# A nanobody against an Oleiphilus Rieske domain, one mutation at a time

The surface this nanobody covers has two characters. Loops present a hydrophobic patch of methionine, isoleucine and phenylalanine, while neighbouring strands and loops offer glutamates and exposed backbone. The target is a Rieske domain-containing protein from unclassified Oleiphilus.

Target sequence: MSHYHHVCSLEDLKKAQTLGYEIEDHEGFLVMNNTNVLAYRNSCPHIGMNLEFSENTFLEPDGRYIQCAMHGALFEIDTGLCIHGPCLNQYLEPVQVKVEDDQVLVSI

Starting nanobody: QVQLQESGGGLVQAGGSLRLSCTTSGRTDSIRYMSWFRQAPGEEREFVGAIRWRGGRTDYADSVKGRFTISRDNAKNTFYLQMNSLKTEDTAVYYCAARLRGIRRVSGSSYYWGQGTQVTVSS

The predicted pose of the binder on its target:
Amino acid sequence: MSHYHHVCSLEDLKKAQTLGYEIEDHEGFLVMNNTNVLAYRNSCPHIGMNLEFSENTFLEPDGRYIQCAMHGALFEIDTGLCIHGPCLNQYLEPVQVKVEDDQVLVSI
Amino acid sequence: QVQLQESGGGLVQAGGSLRLSCTTSGRTDSIRYMSWFRQAPGEEREFVGAIRWRGGRTDYADSVKGRFTISRDNAKNTFYLQMNSLKTEDTAVYYCAARLRGIRRVSGSSYYWGQGTQVTVSS
Repeated sequence: MSHYHHVCSLEDLKKAQTLGYEIEDHEGFLVMNNTNVLAYRNSCPHIGMNLEFSENTFLEPDGRYIQCAMHGALFEIDTGLCIHGPCLNQYLEPVQVKVEDDQVLVSI
Repeated sequence: QVQLQESGGGLVQAGGSLRLSCTTSGRTDSIRYMSWFRQAPGEEREFVGAIRWRGGRTDYADSVKGRFTISRDNAKNTFYLQMNSLKTEDTAVYYCAARLRGIRRVSGSSYYWGQGTQVTVSS
């Protein structure tokens, strides 16, 4: 049975726009897309390492795309599709996420 | 907190070899993995390779696979980047970096960087 784990408040995520998290061996990150909350496994399809090397920094400077720090790959926020870089046409692995009582939870 | 100091940079001819060292101190018991990055003038910082603290698994950027090797000496709190078959394109400032295990689900202090060491490969 899937278990949902608390990560952060919705208010905190709205302020930060992106947040990395770690639950046991699961590493993921949250991203706001307008009012929607999305979650992805924190693993770049090309190398299999974490996307960020700076705290909670998952977007390119203009905030339009998720960016992997390893090779500058760009991913669509809402689909996880790589649109630029060495992992072109591959996807970030989505994580099930829900908002309950203004709290953000992920299923691992 | 973790403190990182790179050393071993210098000038080397193409085809040659060089070994970089990264000495770690402070809260080293929390390290998840260590990485090398490099940055040439006017370019963005580029991932070179990493070693996971547990199990010792290494990963490398495609541009350096087969030429560069990361290893670790626990007795000296040091990890190394062995660079062989160097090319002029490898010229850059090389940085070591550490990612620490998170104590909390959301952490703002998990990443540390060294100051860098210059590697120059002449033809």

All structures and changes in binding described here are computational predictions, not experimental observations. Residues are numbered sequentially along each chain, without an antibody numbering scheme.

In the starting complex, the binder's framework residues F37, F47 and W113 cover target F53 and M70. In CDR1, binder Y33 lies against target M49 and N50, and binder R32 pairs with target E27. CDR3 reaches target E22, E27 and E52. Each candidate is a mutation of the best design so far, the incumbent, and is compared with it.

## CDR2 and the CDR3 rim

The first candidate changes R to F at position 52, in CDR2. With this mutation present, the binder's hold is predicted to tighten. The arginine only grazes target G48 and M49, whereas phenylalanine rests against target I47 and M49, and binder F47 now reaches that methionine too. A nonpolar ring probably suits this greasy patch better than a charge does. The candidate becomes the incumbent.

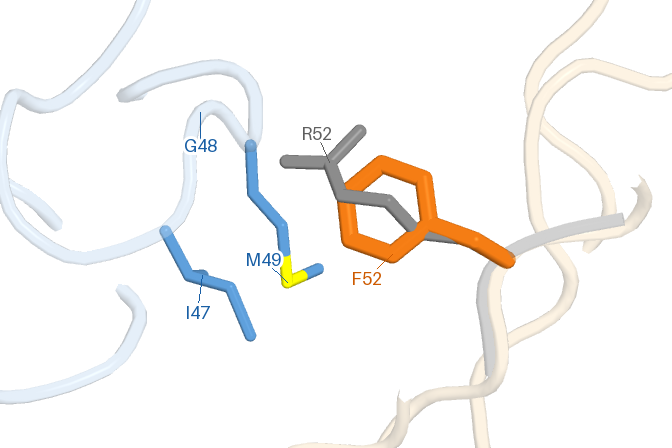
R to F at position 52 beside target I47, G48 and M49, with the old binder overlaid on the new pose, the old side chain gray, the new one orange and target residues blue. Each close-up shows one of several predicted models, with close polar atoms joined by dashes; some don't hold up in repeat predictions, and the text doesn't count them.

Given G to E at position 108, in CDR3, the model expects essentially unaltered binding. Glycine sits at the fringe of target G20, E55 and N56, and glutamate merely brushes E55. The added charge finds no partner, and the incumbent stays.

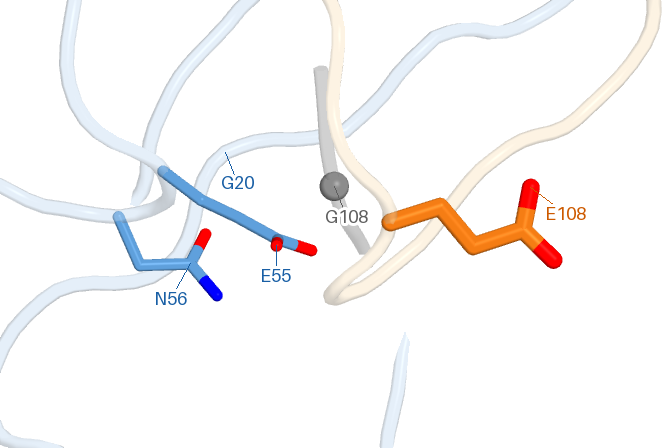
G to E at position 108, near target G20, E55 and N56.

The candidate with V to A at position 106 is predicted to bind about as tightly as the incumbent. Valine makes glancing contact with target G20 and Y21, and alanine with L19 and G20, so there seems to be little packing to lose. Valine is kept.

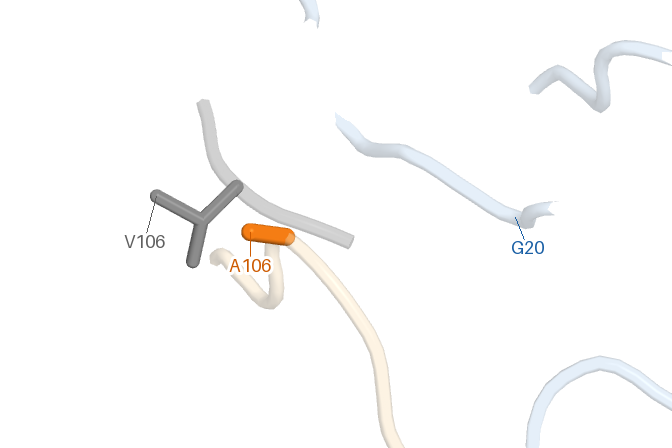
V to A at position 106, near target G20.

Changing V to N at position 106 likely leaves binding on par with the incumbent. Asparagine gives up valine's faint contacts and forms no lasting ones, which again suggests that this side chain contributes little here. The mutation is set aside.

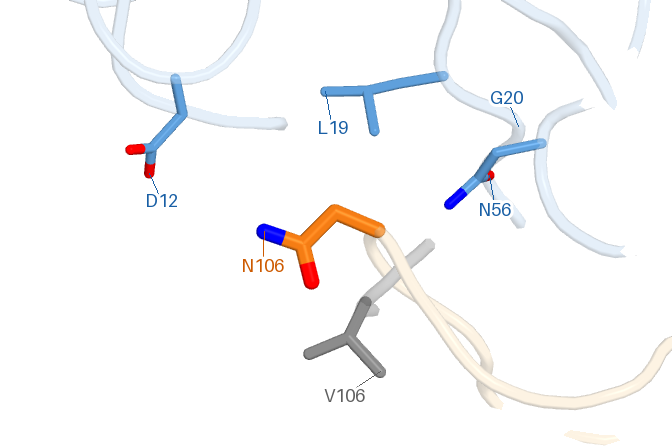
V to N at position 106, with the old binder overlaid on the new pose, near target D12, L19, G20 and N56.

Back in CDR2, F to H at position 52 makes a weaker predicted binder. Histidine still lies against target M49 but loses I47. Its smaller, more polar ring is probably a poorer match for these hydrophobic side chains, and phenylalanine stays.

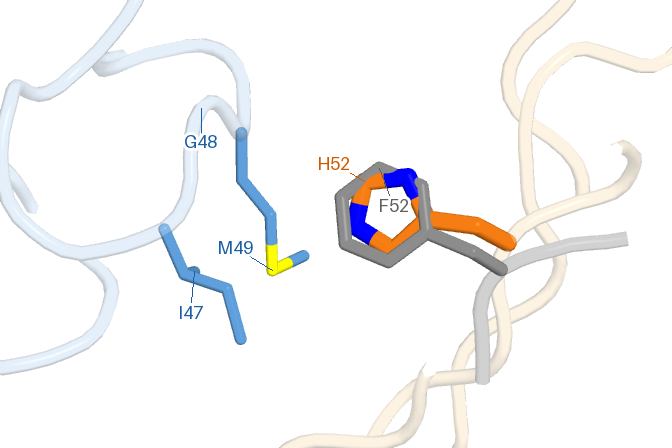
F to H at position 52, beside target I47, G48 and M49.

With R to N at position 101, the modelled grip holds about steady. Both side chains only skim target E22. Binder R32 loses its salt bridge to target E27 at no evident net cost, and the incumbent is unchanged.

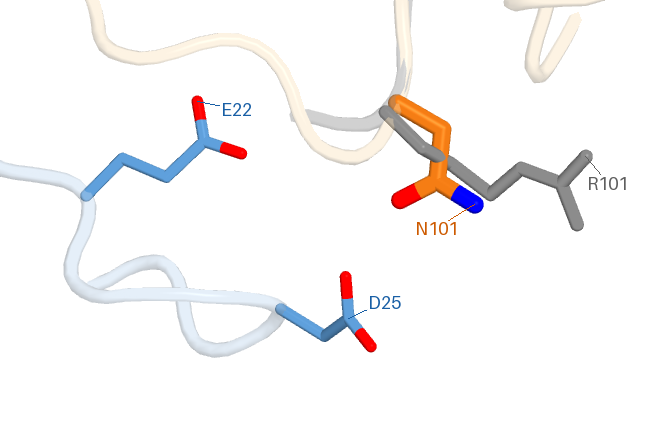
R to N at position 101, near target E22 and D25.

For S to H at position 109, the model expects much the same binding. Serine lightly touches target E52 and E55, and histidine only E55. Binder R57 gains a hydrogen bond to the backbone of target I47, but the candidate does not displace the incumbent.

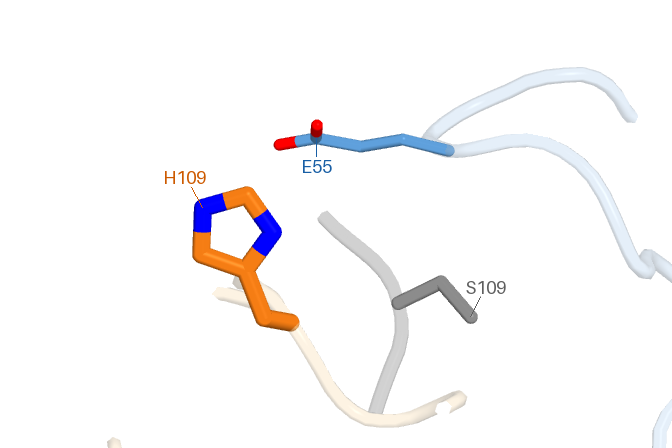
S to H at position 109, with the old binder overlaid on the new pose, near target E55.

The complex carrying R to Y at position 104 is computed to be about as tight as the incumbent's. Arginine lies against target E22 and makes backbone-to-backbone hydrogen bonds with E22 and I23. With tyrosine the pose shifts: the ring meets target G20, Y21, E52 and E55, and the residue hydrogen-bonds to E52 and the backbone of N56. The new contacts apparently just make up for the old, and arginine is retained.

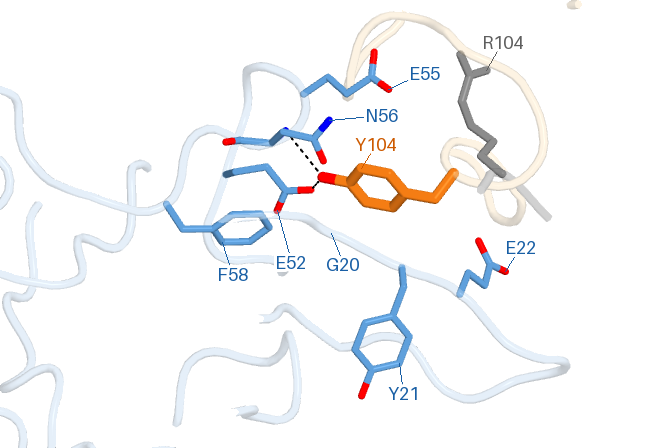
R to Y at position 104, with the old binder overlaid on the new pose, among target G20, Y21, E22, E52, E55 and N56.

Changing F to E at position 52 likely loosens binding. Glutamate loses target I47 and scarcely reaches M49, while binder R32 and Y33 lose hydrogen bonds to target N50. Like arginine, it puts a charge against a nonpolar surface, where shedding water is probably costly. The incumbent stands.

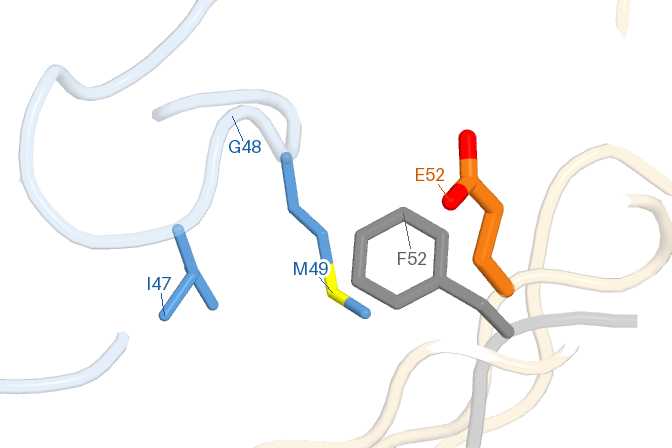
F to E at position 52, beside target I47, G48 and M49.

The mutation R to N at position 105 gives a roughly equal binder in the model. The backbone hydrogen bond with target E22 disappears, and asparagine finds no stable partner. Binder R99 also loses its hydrogen bond to target N50. The contacts do not explain why these losses are tolerated. Arginine stays.

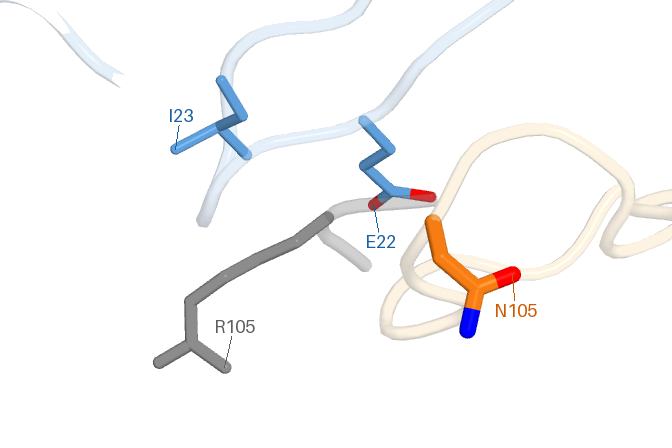
R to N at position 105, near target E22 and I23.

## CDR1 and CDR2 around the target's M49 loop

With F to M at position 52, the binder's hold is predicted to stay about the same. Methionine only brushes target M49 and lacks the ring's contact with I47, so packing alone does not account for the result. Set beside arginine, histidine and glutamate, it suggests that being hydrophobic matters more here than being aromatic. The incumbent keeps phenylalanine.

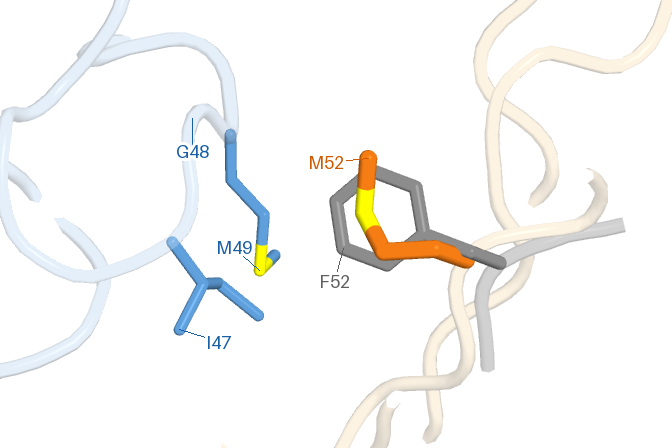
F to M at position 52, beside target I47, G48 and M49.

Given Y to I at position 33, in CDR1, the model expects greatly diminished binding. Tyrosine rests on target M49 and hydrogen-bonds to the side chain and backbone of target N50. The isoleucine candidate cannot be placed reliably on the target, so its contacts are unknown. A short, branched hydrocarbon presumably cannot replace the combination of a ring and a hydroxyl. Tyrosine stays.

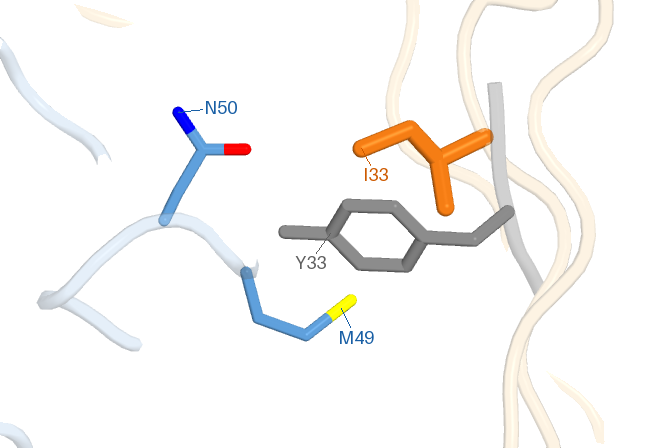
Y to I at position 33, beside target M49 and N50.

The candidate with R to K at position 32 is predicted to bind far more tightly than the incumbent. Lysine keeps the salt bridge to target E27 and the hydrogen bond to N50, while dropping arginine's bond to the backbone of target G48. Elsewhere, binder R99 loses its bond to target N50, and binder R57 gains one to the target I47 backbone, as it also does in candidates that bring no benefit. The compact ammonium group may fit better, but the contacts do not explain so large a gain. This becomes the incumbent, carrying K32 and F52.

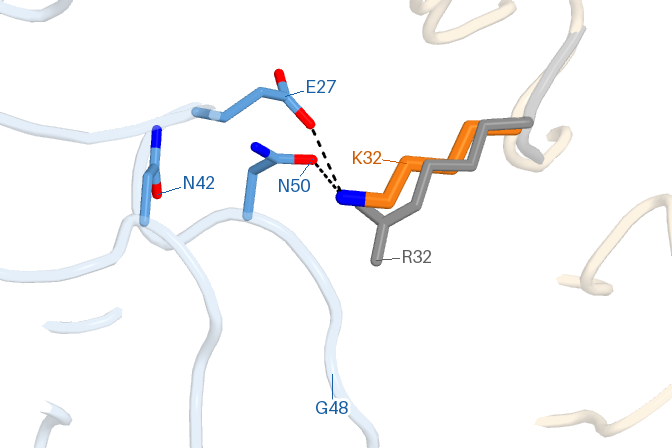
R to K at position 32, among target E27, N42, G48 and N50.

Changing D to Y at position 59, in CDR2, likely makes binding looser. Aspartate sits against target I47 and H71 and hydrogen-bonds to H71. Tyrosine spreads over target H46, I47 and M70 but abandons H71. The specific polar pairing seems to be worth more than the added bulk, and aspartate is kept.

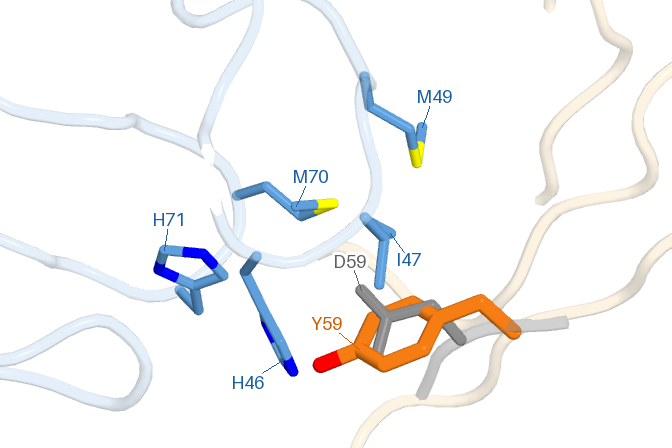
D to Y at position 59, among target H46, I47, M49, M70 and H71.

## CDR3 along the target's strands and acidic loop

Tried on the present incumbent, R to Y at position 104 makes a weaker predicted binder. Here either residue lies against target I23, but with tyrosine, binder Y111 loses its contact with target F53, which may account for the cost. The same mutation is neutral in the earlier background, so a result need not transfer between designs. Arginine remains.

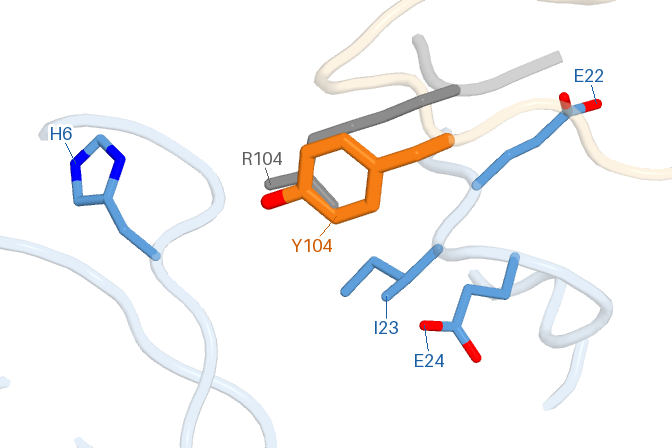
R to Y at position 104, near target H6, E22, I23 and E24.

With I to R at position 103, the modelled hold is about unchanged. Arginine could in principle pair with target E22, but like isoleucine it only grazes that residue. A nearby opposite charge does not guarantee a salt bridge, and the incumbent stays.

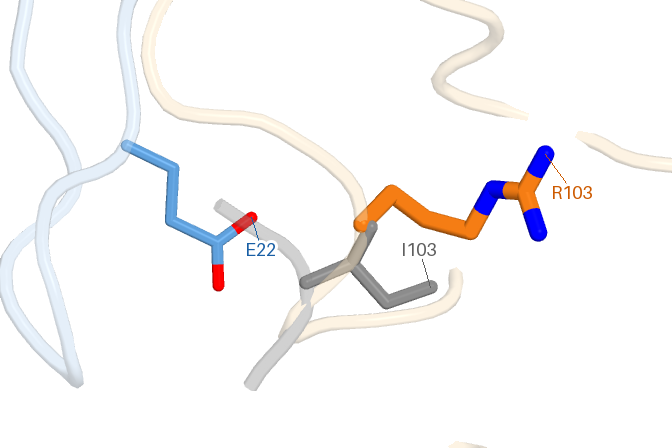
I to R at position 103, near target E22.

Given S to G at position 110, the model expects improved binding. Serine hydrogen-bonds to target E52, whereas glycine has no persistent contact. Along the loop, however, binder R104 gains a hydrogen bond to the backbone of target H6, and binder R105 settles against target E22. Glycine permits backbone angles that other residues resist, which may let CDR3 seat itself better. G110 joins the incumbent.

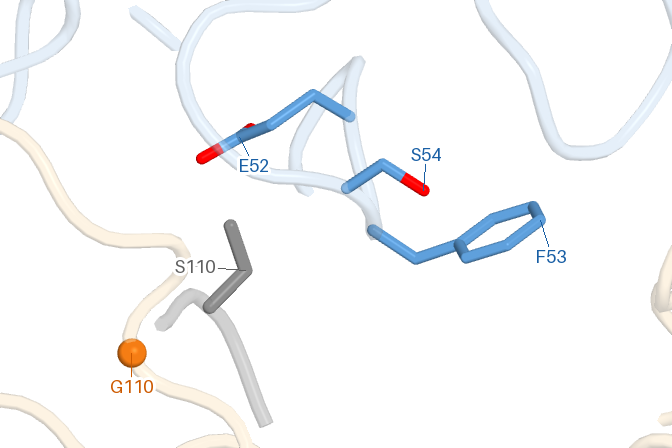
S to G at position 110, near target E52, F53 and S54.

The complex with R to L at position 105 is predicted to be less tight than the incumbent's. In this background, arginine forms salt bridges with target E22 and E27 and pairs its backbone with that of E22. Leucine only skims target G20, Y21 and E22, and binder R104 and S107 lose hydrogen bonds to the target. The salt bridges are absent from the earlier incumbent, which may be why asparagine is tolerated there. Arginine is kept.

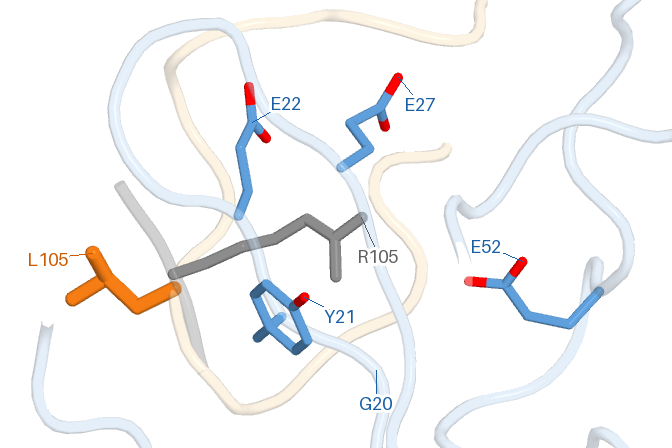
R to L at position 105, among target G20, Y21, E22, E27 and E52.

Changing S to G at position 107 likely tightens binding. Glycine preserves the backbone hydrogen bond with target G20 but gives up serine's bonds to target E55 and N56. Binder R105 also loses its packing and salt bridge with target E22. These losses do not explain an improvement, though a less strained loop is one possibility. The candidate becomes the incumbent.

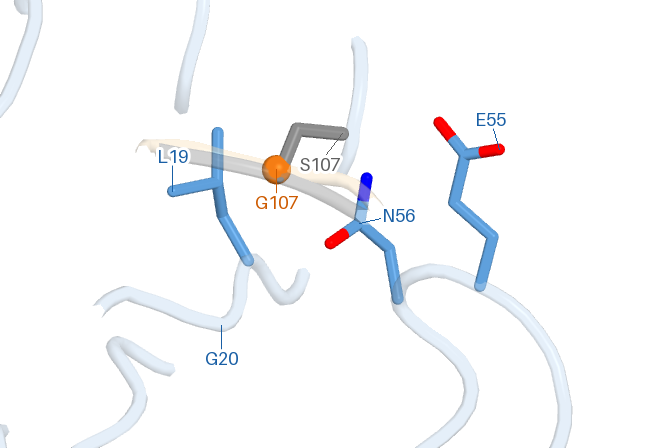
S to G at position 107, near target L19, G20, E55 and N56.

## The whole interface

The best design overall combines R to K at position 32, R to F at position 52, and S to G at positions 107 and 110. It is predicted to bind far better than the start, with a confidently modelled interface.

Final nanobody: QVQLQESGGGLVQAGGSLRLSCTTSGRTDSIKYMSWFRQAPGEEREFVGAIFWRGGRTDYADSVKGRFTISRDNAKNTFYLQMNSLKTEDTAVYYCAARLRGIRRVGGSGYYWGQGTQVTVSS

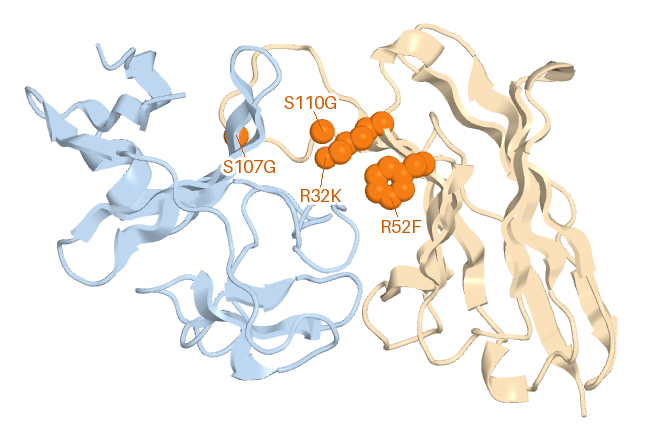
The final complex, with the target pale blue, the binder pale orange and the side chains that differ from the start as orange spheres.

Around the target's M49 loop, the predictions favor binder tyrosine at 33 for target M49 and N50, and a hydrophobic side chain at 52, either phenylalanine or methionine. They prefer lysine to arginine at binder position 32, facing target E27 and N50, and aspartate to tyrosine at 59, facing target H71. Binder F37, F47, Y111 and W113 cover the patch around target F53 and M70, and binder R99 pairs with target E27 and E52, although no candidate tests these positions.

In CDR3, the predictions favor glycine at 107 and 110 and retaining arginine at 104 and 105, with the loop's backbone bonded to target G20 and E22. The mutations tried at binder positions 101, 103, 106, 108 and 109 make little difference. The choices to avoid, as modelled, are a charged or polar residue at 52, tyrosine at 59, tyrosine at 104 or leucine at 105 in the later backgrounds, and above all isoleucine in place of the tyrosine at 33.